An aspartate in a loop of the target, just ahead of a strand, lies among the side chains a nanobody brings to this site. The target is a SnoaL-like domain-containing protein from Thermoplasmatales. All the structures and outcomes here come from computation, and none from experiment.

The target sequence is: MAFDREFFQRKFMEGWNNHETEELLELYSEDMVYKHQGEEPRIVRGKKQFKLYLKGLWNSIPDFEFKLLRTGWDGNTGFGEWIGKGTFQGQRYGHNKVAEPKIIEYEGVDVLILDSNSLIKEERAYYNMLDVIRQLQ

The starting nanobody is: EVQLVESGGGLVQAGGSLGLSCSASGLTFSTYHMGWYRQAPGKQREFVARIVKNGATIYADTVKGRFTISRDNAKNTVYLQMNSLKPEDTAVYYCSSERPLEEPYWGQGTLVTVSS

Computed backbone of the complex, before any changes:
């Protein structure tokens, strides 16, 4: 069956926006790599580590959702520009104290590199963490 | 037309408890996060609590441990149980229905007065 980009994008959005961890993980290969701009470690390897990363992210921003602004594909590589919003209640960098919950909004681009089975083998999330940090001050 | 109607406000003594509810109509309730905000005289409206569509909760530090937000999707209703009330909790309490990146809907508010 041919790769259905619109179906893939819908399942990706649903997994991330409904915080459906197991359904989201089905889009990824077992040896996937996820690179992000948040707290260390910024390189997450394999579904087990990614599941823990997602749990931490959604605990920190329990209402996080994003909207795709623009998408594009170059072969098996997908690009999605997005805007995201949620209420941050996680720990600040280098602190054990949780800041008063605060709404944050930020933009970014994810690059998704698919394997021959159309599973995500590498995802890179690019966003300006300084914009997020400044909103938390 | 979306309508949010708060109820349960009133006068209560410090240390007491009060339960608020907010009934929603005109929306697919289960797809919205629901929230409570409050506005004291002369102050800006401040966040109190939110319950995510999946049931996760977020509380302002000033109410954590004393207030509990919950929802009943079958009744299109969100609740705020307020315990250990203080005079500082006196405010008009507003219900909101929220989707990220969209403007929220608001109720008209219900007054809570906490006397010493």
């Amino acid at each position: 069956m041919a790769f259905d980009r619109e179906f893939f994008q819908r399942k990706f959005m649903e997994g991330w926006n409904n915080h459906e961890t197991e359904e989201l993980l089905e889009l990824y290969s077992e040896d996937m790599v996820y690179k992000h701009q948040g707290e260390e470690p910024r390189i997450v390897r394999g579904k087990k580590q990614f599941k823990l990363y997602l749990k931490g992210l959604w605990n920190s921003i329990p209402d996080f959702e994003f909207k795709l602004l623009r998408t594009g594909w170059d072969g098996n590589t997908g690009f999605g520009e997005w805007i995201g919003k949620g209420t941050f209640q996680g720990q600040r960098y280098g602190h054990n104290k949780v800041a008063e919950p605060k709404i944050i909004e930020y933009e970014g681009v994810d690059v998704l590199i698919l394997d021959s089975n159309s599973l995500i083998k590498e995802e890179r999330a690019y966003y300006n963490m300084l914009d997020v940090i400044r909103q938390l001050q | 037309e979306v309508q949010l109607v708060e109820s349960g406000g009133g006068l209560v003594q410090a240390g007491g408890s009060l339960g608020l509810s907010c009934s929603a109509s005109g929306l697919t309730f289960s797809t919205y996060h629901m929230g409570w905000y409050r506005q004291a005289p002369g102050k800006q409206r401040e966040f109190v609590a939110r319950i995510v569509k999946n049931g996760a909760t977020i509380y302002a530090d000033t109410v954590k441990g004393r207030f509990t937000i919950s929802r009943d999707n079958a009744k299109n209703t969100v609740y705020l149980q307020m315990n250990s009330l203080k005079p500082e909790d006196t405010a008009v309490y507003y219900c909101s229905s929220e989707r990220p990146l969209e403007e929220p809907y608001w109720g008209q508010g219900t007054l809570v007065t906490v006397s010493s």

Numbering runs sequentially along each chain, not by an antibody scheme. The aspartate is the target's D63. The binder's R50 forms a salt bridge with it, while H33 and V52 lie against it. CDR2 also reaches the target's helical N18 and loop residues P62, T87 and Q89, and CDR3 rests on the strands around E65 and K85. From the framework, F47 and D61 meet the target's P101 and E100, respectively.

The first step is H33Y in CDR1, and the predicted binding outcome against the starting design is a large loss. The histidine lies against the target's D63 and hydrogen-bonds to E65. With tyrosine, the complex cannot be modelled reliably. The longer side chain probably cannot fit where the imidazole does while still serving E65.

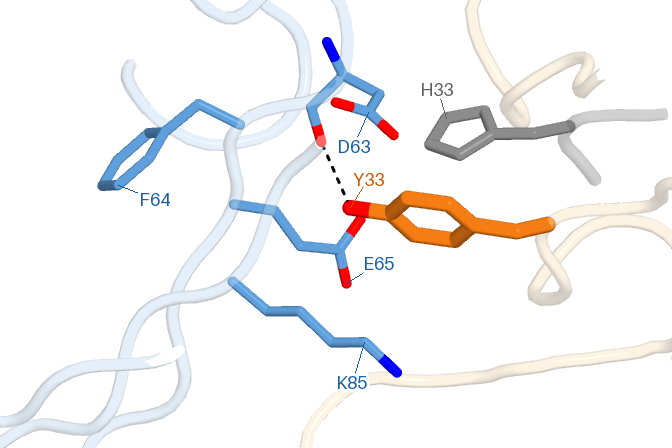
H33Y near the target's D63, E65 and K85, with the old side chain gray, the new one orange and target residues blue. Here and below, any dashes link polar atoms that lie close in one sampled model; the text follows the consensus of the predictions, so the two can differ.

I58G, in CDR2, appears highly detrimental to predicted binding. The isoleucine touches the target's P62, T87, Q89 and P101, and without it no dependable binding mode emerges. Glycine offers the two prolines no side chain to rest against, and may loosen the binder's backbone too.

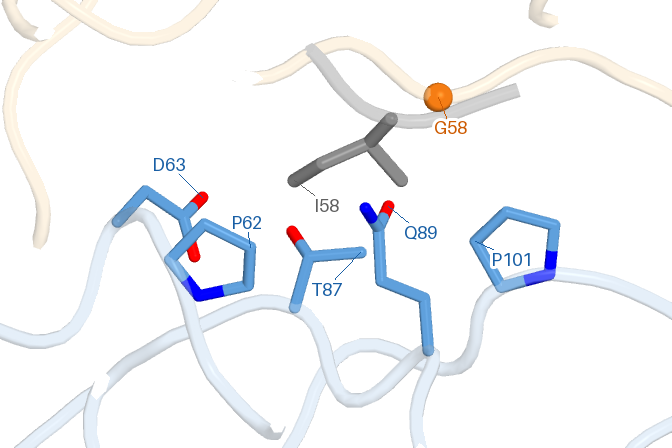
I58G with the target's P62, D63, T87, Q89 and P101.

On this prediction, N54Q in CDR2 would make binding essentially no different. The asparagine only grazes the target's H19, whereas glutamine reaches N18 and hydrogen-bonds to the backbone of N17 and N18. Such bonds may simply replace ones to water, for little net return. The running best keeps N54.

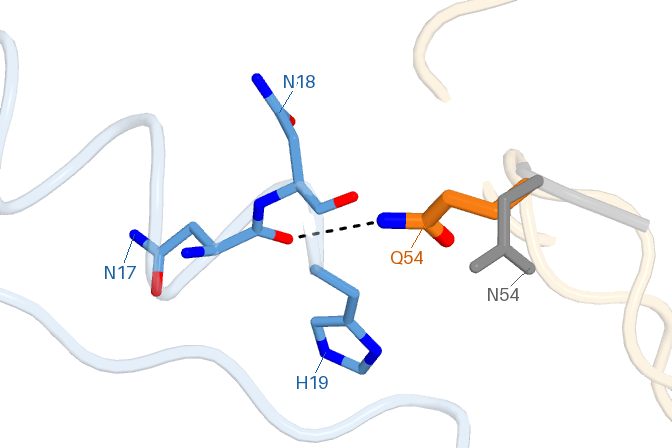
N54Q beside the target's N17, N18 and H19.

For K53V, also in CDR2, the computed call on binding is strongly unfavorable. The lysine lies along the target's N18, hydrogen-bonds to it and forms a salt bridge with E65. The valine variant has no trustworthy placement, plausibly because a short, nonpolar side chain can do neither polar job.

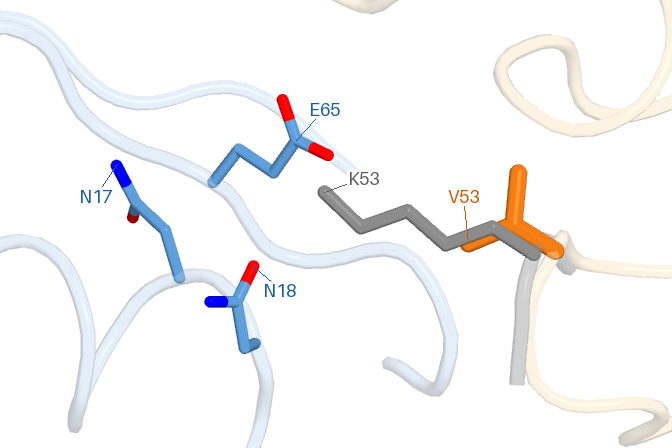
K53V with the target's N17, N18 and E65.

With N54S in the binder, the predicted binding verdict is much worsened. The modelled complex becomes unreliable, although the asparagine does no more than brush the target's H19. The contacts do not explain this. Since glutamine is tolerated, an amide may help shape the CDR2 turn, but that is a guess.

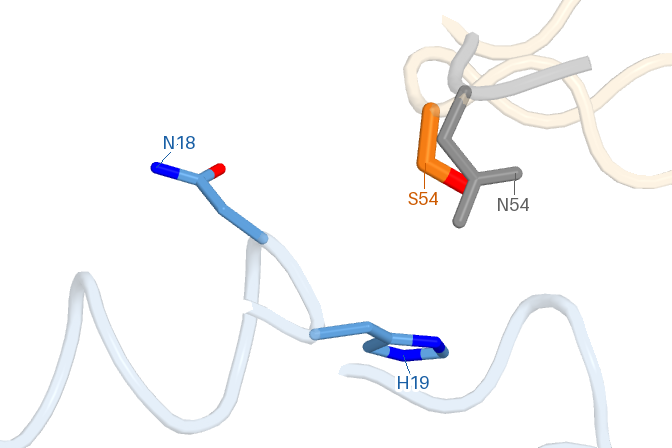
N54S next to the target's N18 and H19.

Relative to the running best, I58F is predicted to make a far poorer binder. Isoleucine's fit against the target's P62, T87, Q89 and P101 gives way to an arrangement too uncertain to read. Taken with the glycine result, this suggests a space that needs filling but does not suit a broad, rigid ring.

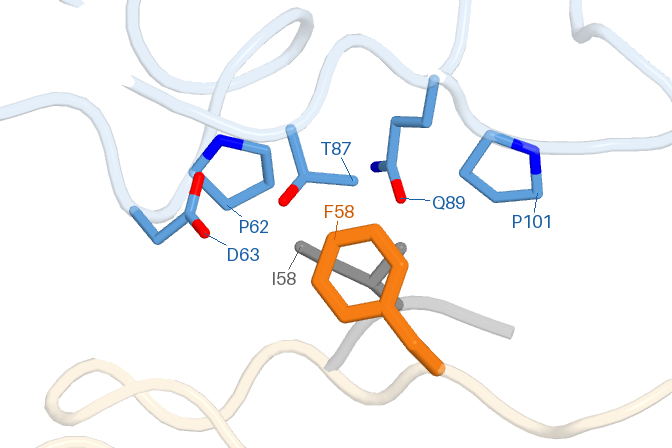
I58F among the target's P62, D63, T87, Q89 and P101.

The computed outcome for P100Q, in the binder's CDR3, is a loss of binding. The proline sits against the target's E65 and K85. Glutamine keeps those contacts and adds hydrogen bonds to D63, including its backbone, but the binder's neighboring L101 loses touch with the target's F66. The new polar bonds may not repay the cost of burying an amide and disturbing that packing.

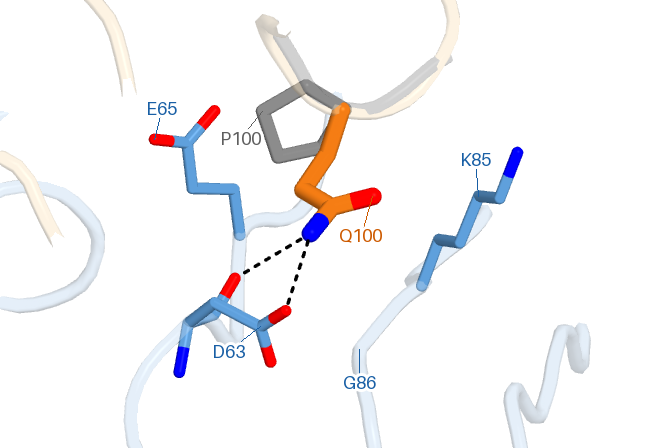
P100Q with the target's D63, E65, K85 and G86.

Y59F, in CDR2, appears inconsequential for predicted binding. Either ring makes only glancing contact with the target's P101, so the hydroxyl seems to contribute little to the interface. The tyrosine stays.

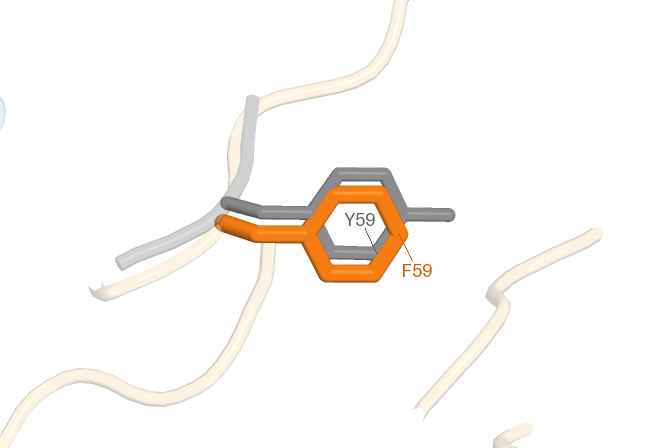
Y59F in the binder, with no target residue close enough to be drawn.

By the prediction, V52T in CDR2 would make binding stronger. Threonine is nearly the same shape as valine and lies against the same target residues, P62 and D63, so the contacts alone do not account for the gain. A hydroxyl may be more comfortable than a methyl beside a carboxylate, although no new hydrogen bond to the target is seen. The T52 design becomes the running best.

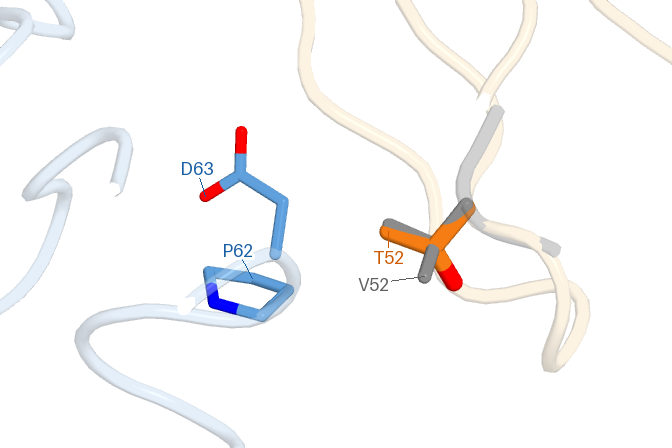
V52T against the target's P62 and D63.

The call on R50Y, in CDR2, is strongly unfavorable for computed binding. Arginine provides the salt bridge to the target's D63 and a hydrogen bond to T87. Tyrosine rests against D63 and hydrogen-bonds to it, but has no charge and loses T87. Elsewhere, the binder's F47 picks up the target's P101 and I58 picks up Q89, while D61 leaves E100. A neutral hydrogen bond seems a poor substitute for what arginine supplies.

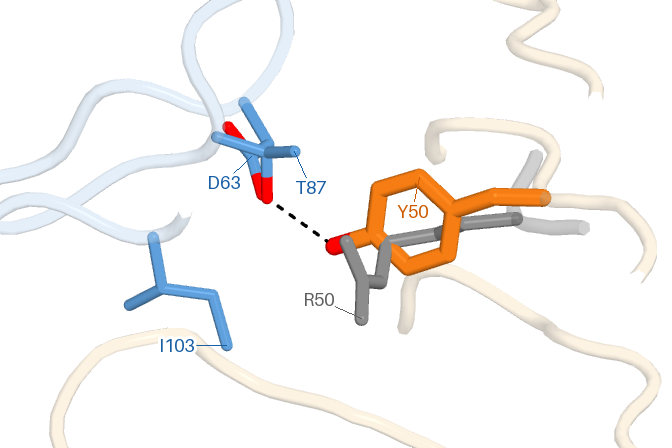
R50Y with the target's D63, T87 and I103.

For P100M in CDR3, the modelled binding verdict is sharply worsened. In the running best, the binder's proline lies against the target's E65 and K85 and makes a backbone hydrogen bond to K85. With methionine, no convincing complex forms. Giving up proline's rigidity may leave this version of the loop poorly seated.

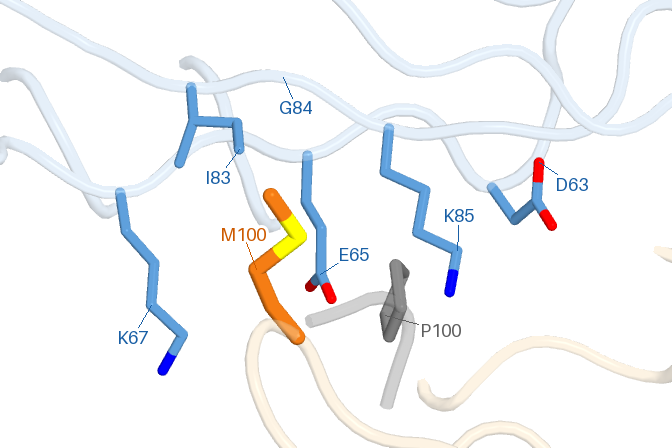
P100M near the target's D63, E65, K67, I83, G84 and K85.

Compared with the running best, L101F in CDR3 is expected to make a better binder. Leucine contacts the target's F66, K67, I83 and K85; phenylalanine keeps them all and extends to E65 and G84. A flat ring plausibly suits this surface, where glycine leaves room and the lysines and glutamate offer the nonpolar stems of their side chains. F101 is carried forward with T52.

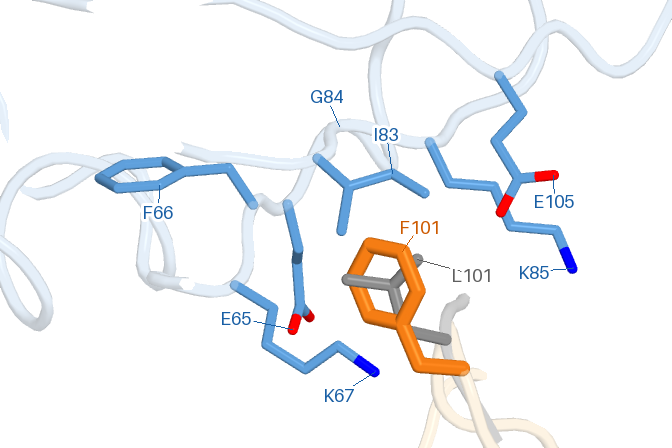
L101F over the target's E65, F66, K67, I83, G84, K85 and E105.

I58F returns on this new background, and the predicted binding outcome is a large loss. The isoleucine now contacts the target's P62, T87 and P101, and the phenylalanine variant again cannot be placed with any assurance. The mutations at binder positions 52 and 101 apparently do nothing to accommodate the ring.

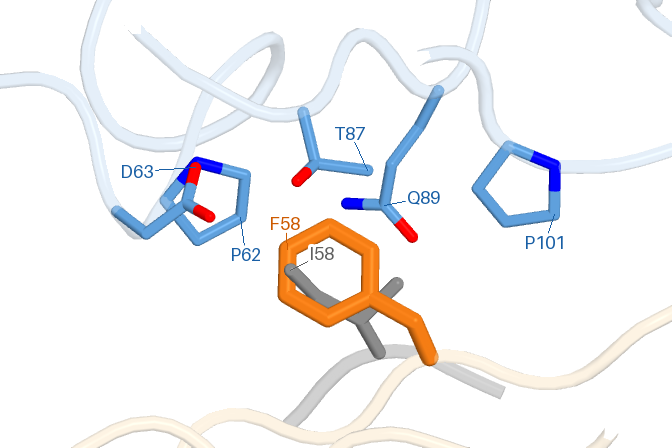
I58F on the T52/F101 binder, with the target's P62, D63, T87, Q89 and P101.

I58G, also tried again, appears severely detrimental to modelled binding. Removing the side chain that meets the target's P62, T87 and P101 once more leaves the docking uncertain. Broader contact in CDR3 does not seem to make this CDR2 support dispensable.

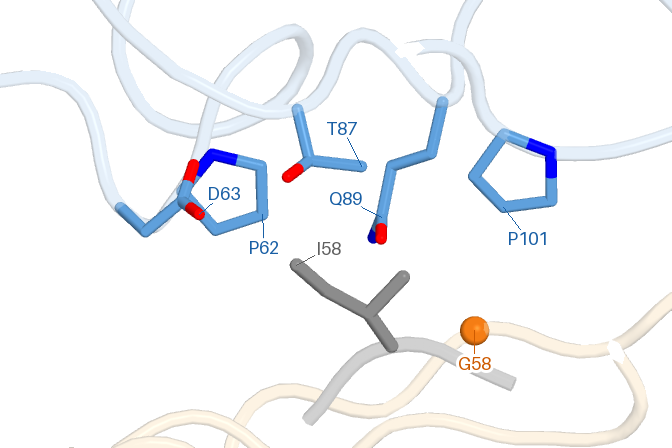
I58G on the T52/F101 binder, with the target's P62, D63, T87, Q89 and P101.

As predicted here, T57L in CDR2 would leave binding about the same. Threonine and leucine both just skim the target's Q89, so the extra hydrophobic bulk probably finds little to bury itself against. The running best retains T57.

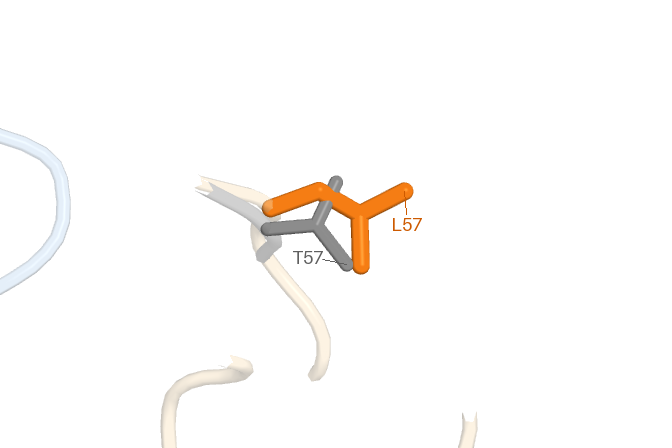
T57L in the binder, with no target residue near enough to be shown.

P100M is evaluated again, now beside F101, and the computed call on binding is favorable. Where proline touches the target's E65 and K85, methionine also reaches D63 and G86, and its backbone hydrogen-bonds to E65 and K85. The binder's K53 loses its salt bridge to E65, yet the design becomes the running best. This background differs from that of the earlier methionine step only by L101F, so the effect depends on that neighbor. Perhaps phenylalanine anchors the loop well enough that proline's rigidity is no longer needed, letting methionine settle along the strands.

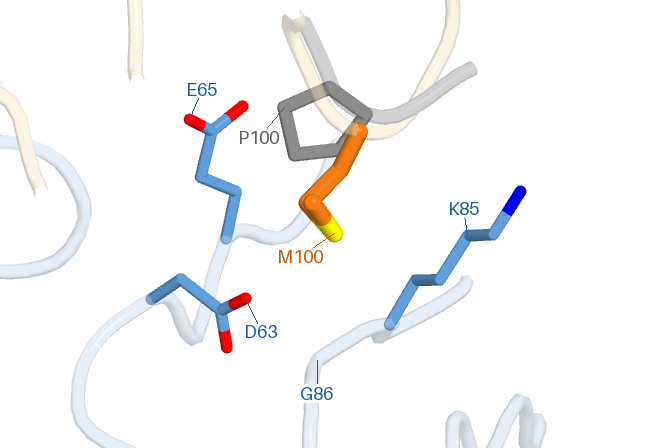
P100M on the T52/F101 binder, with the target's D63, E65, K85 and G86.

With R50S in CDR2, the predicted binding verdict is greatly worsened. Serine makes no lasting contact with the target, so the salt bridge to D63 and the hydrogen bond to T87 both disappear. The binder's K53 regains its salt bridge to E65, while M100 loses its backbone bond to K85. Together with the tyrosine result, this points to a need for both reach and positive charge at position 50.

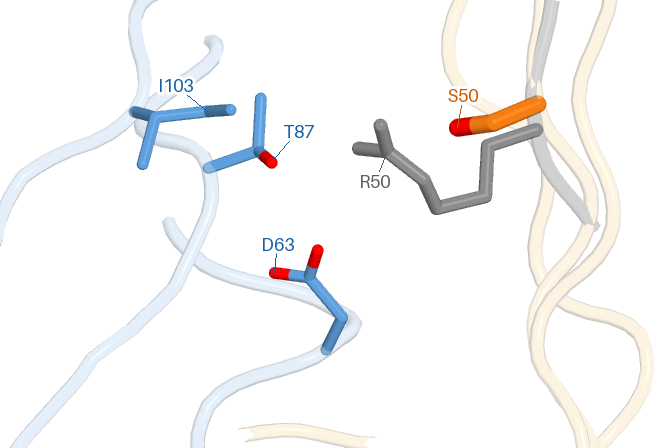
R50S with the target's D63, T87 and I103.

The best design overall carries V52T, P100M and L101F. It is predicted to bind far better than the starting nanobody, and its interface is modelled with confidence.

Its sequence is: EVQLVESGGGLVQAGGSLGLSCSASGLTFSTYHMGWYRQAPGKQREFVARITKNGATIYADTVKGRFTISRDNAKNTVYLQMNSLKPEDTAVYYCSSERMFEEPYWGQGTLVTVSS

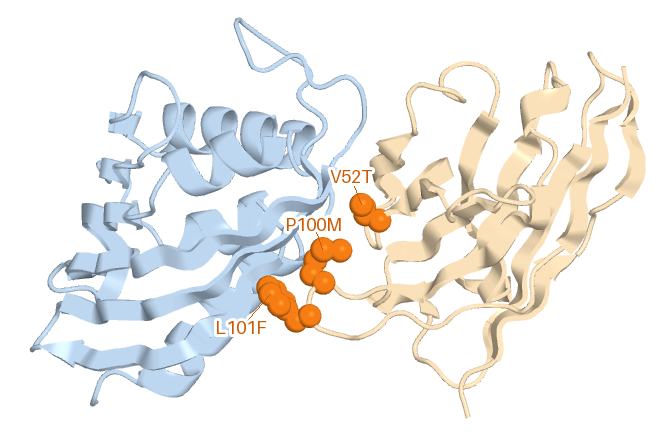
The whole final complex, with the target pale blue, the binder pale orange and the side chains that differ from the start as orange spheres.

Around the target's D63, the predictions favor a long, positive side chain at binder position 50, where arginine pairs with the aspartate and also reaches T87. They favor histidine over tyrosine at 33, facing D63 and E65, and a small polar threonine over valine at 52. At 53 they prefer lysine, which in the final model hydrogen-bonds to the target's N17 and N18 even without its salt bridge. At 54, an amide fares much better than serine.

The nonpolar contacts appear just as particular. The target's P62, T87 and P101 suit a branched aliphatic residue at binder position 58, with both glycine and phenylalanine to be avoided. The strand surface formed by the target's E65 to K67 and I83 to K85 favors an aromatic ring at binder position 101. Methionine at 100 is favored only with that ring in place; beside leucine, proline does better than either methionine or glutamine. Binder positions 57 and 59 lie at the margin and tolerate the substitutions tried. Extra hydrogen bonds alone are no guide to predicted improvement on this target, which rewards keeping the charged contact to D63 while covering more of the neighboring strands.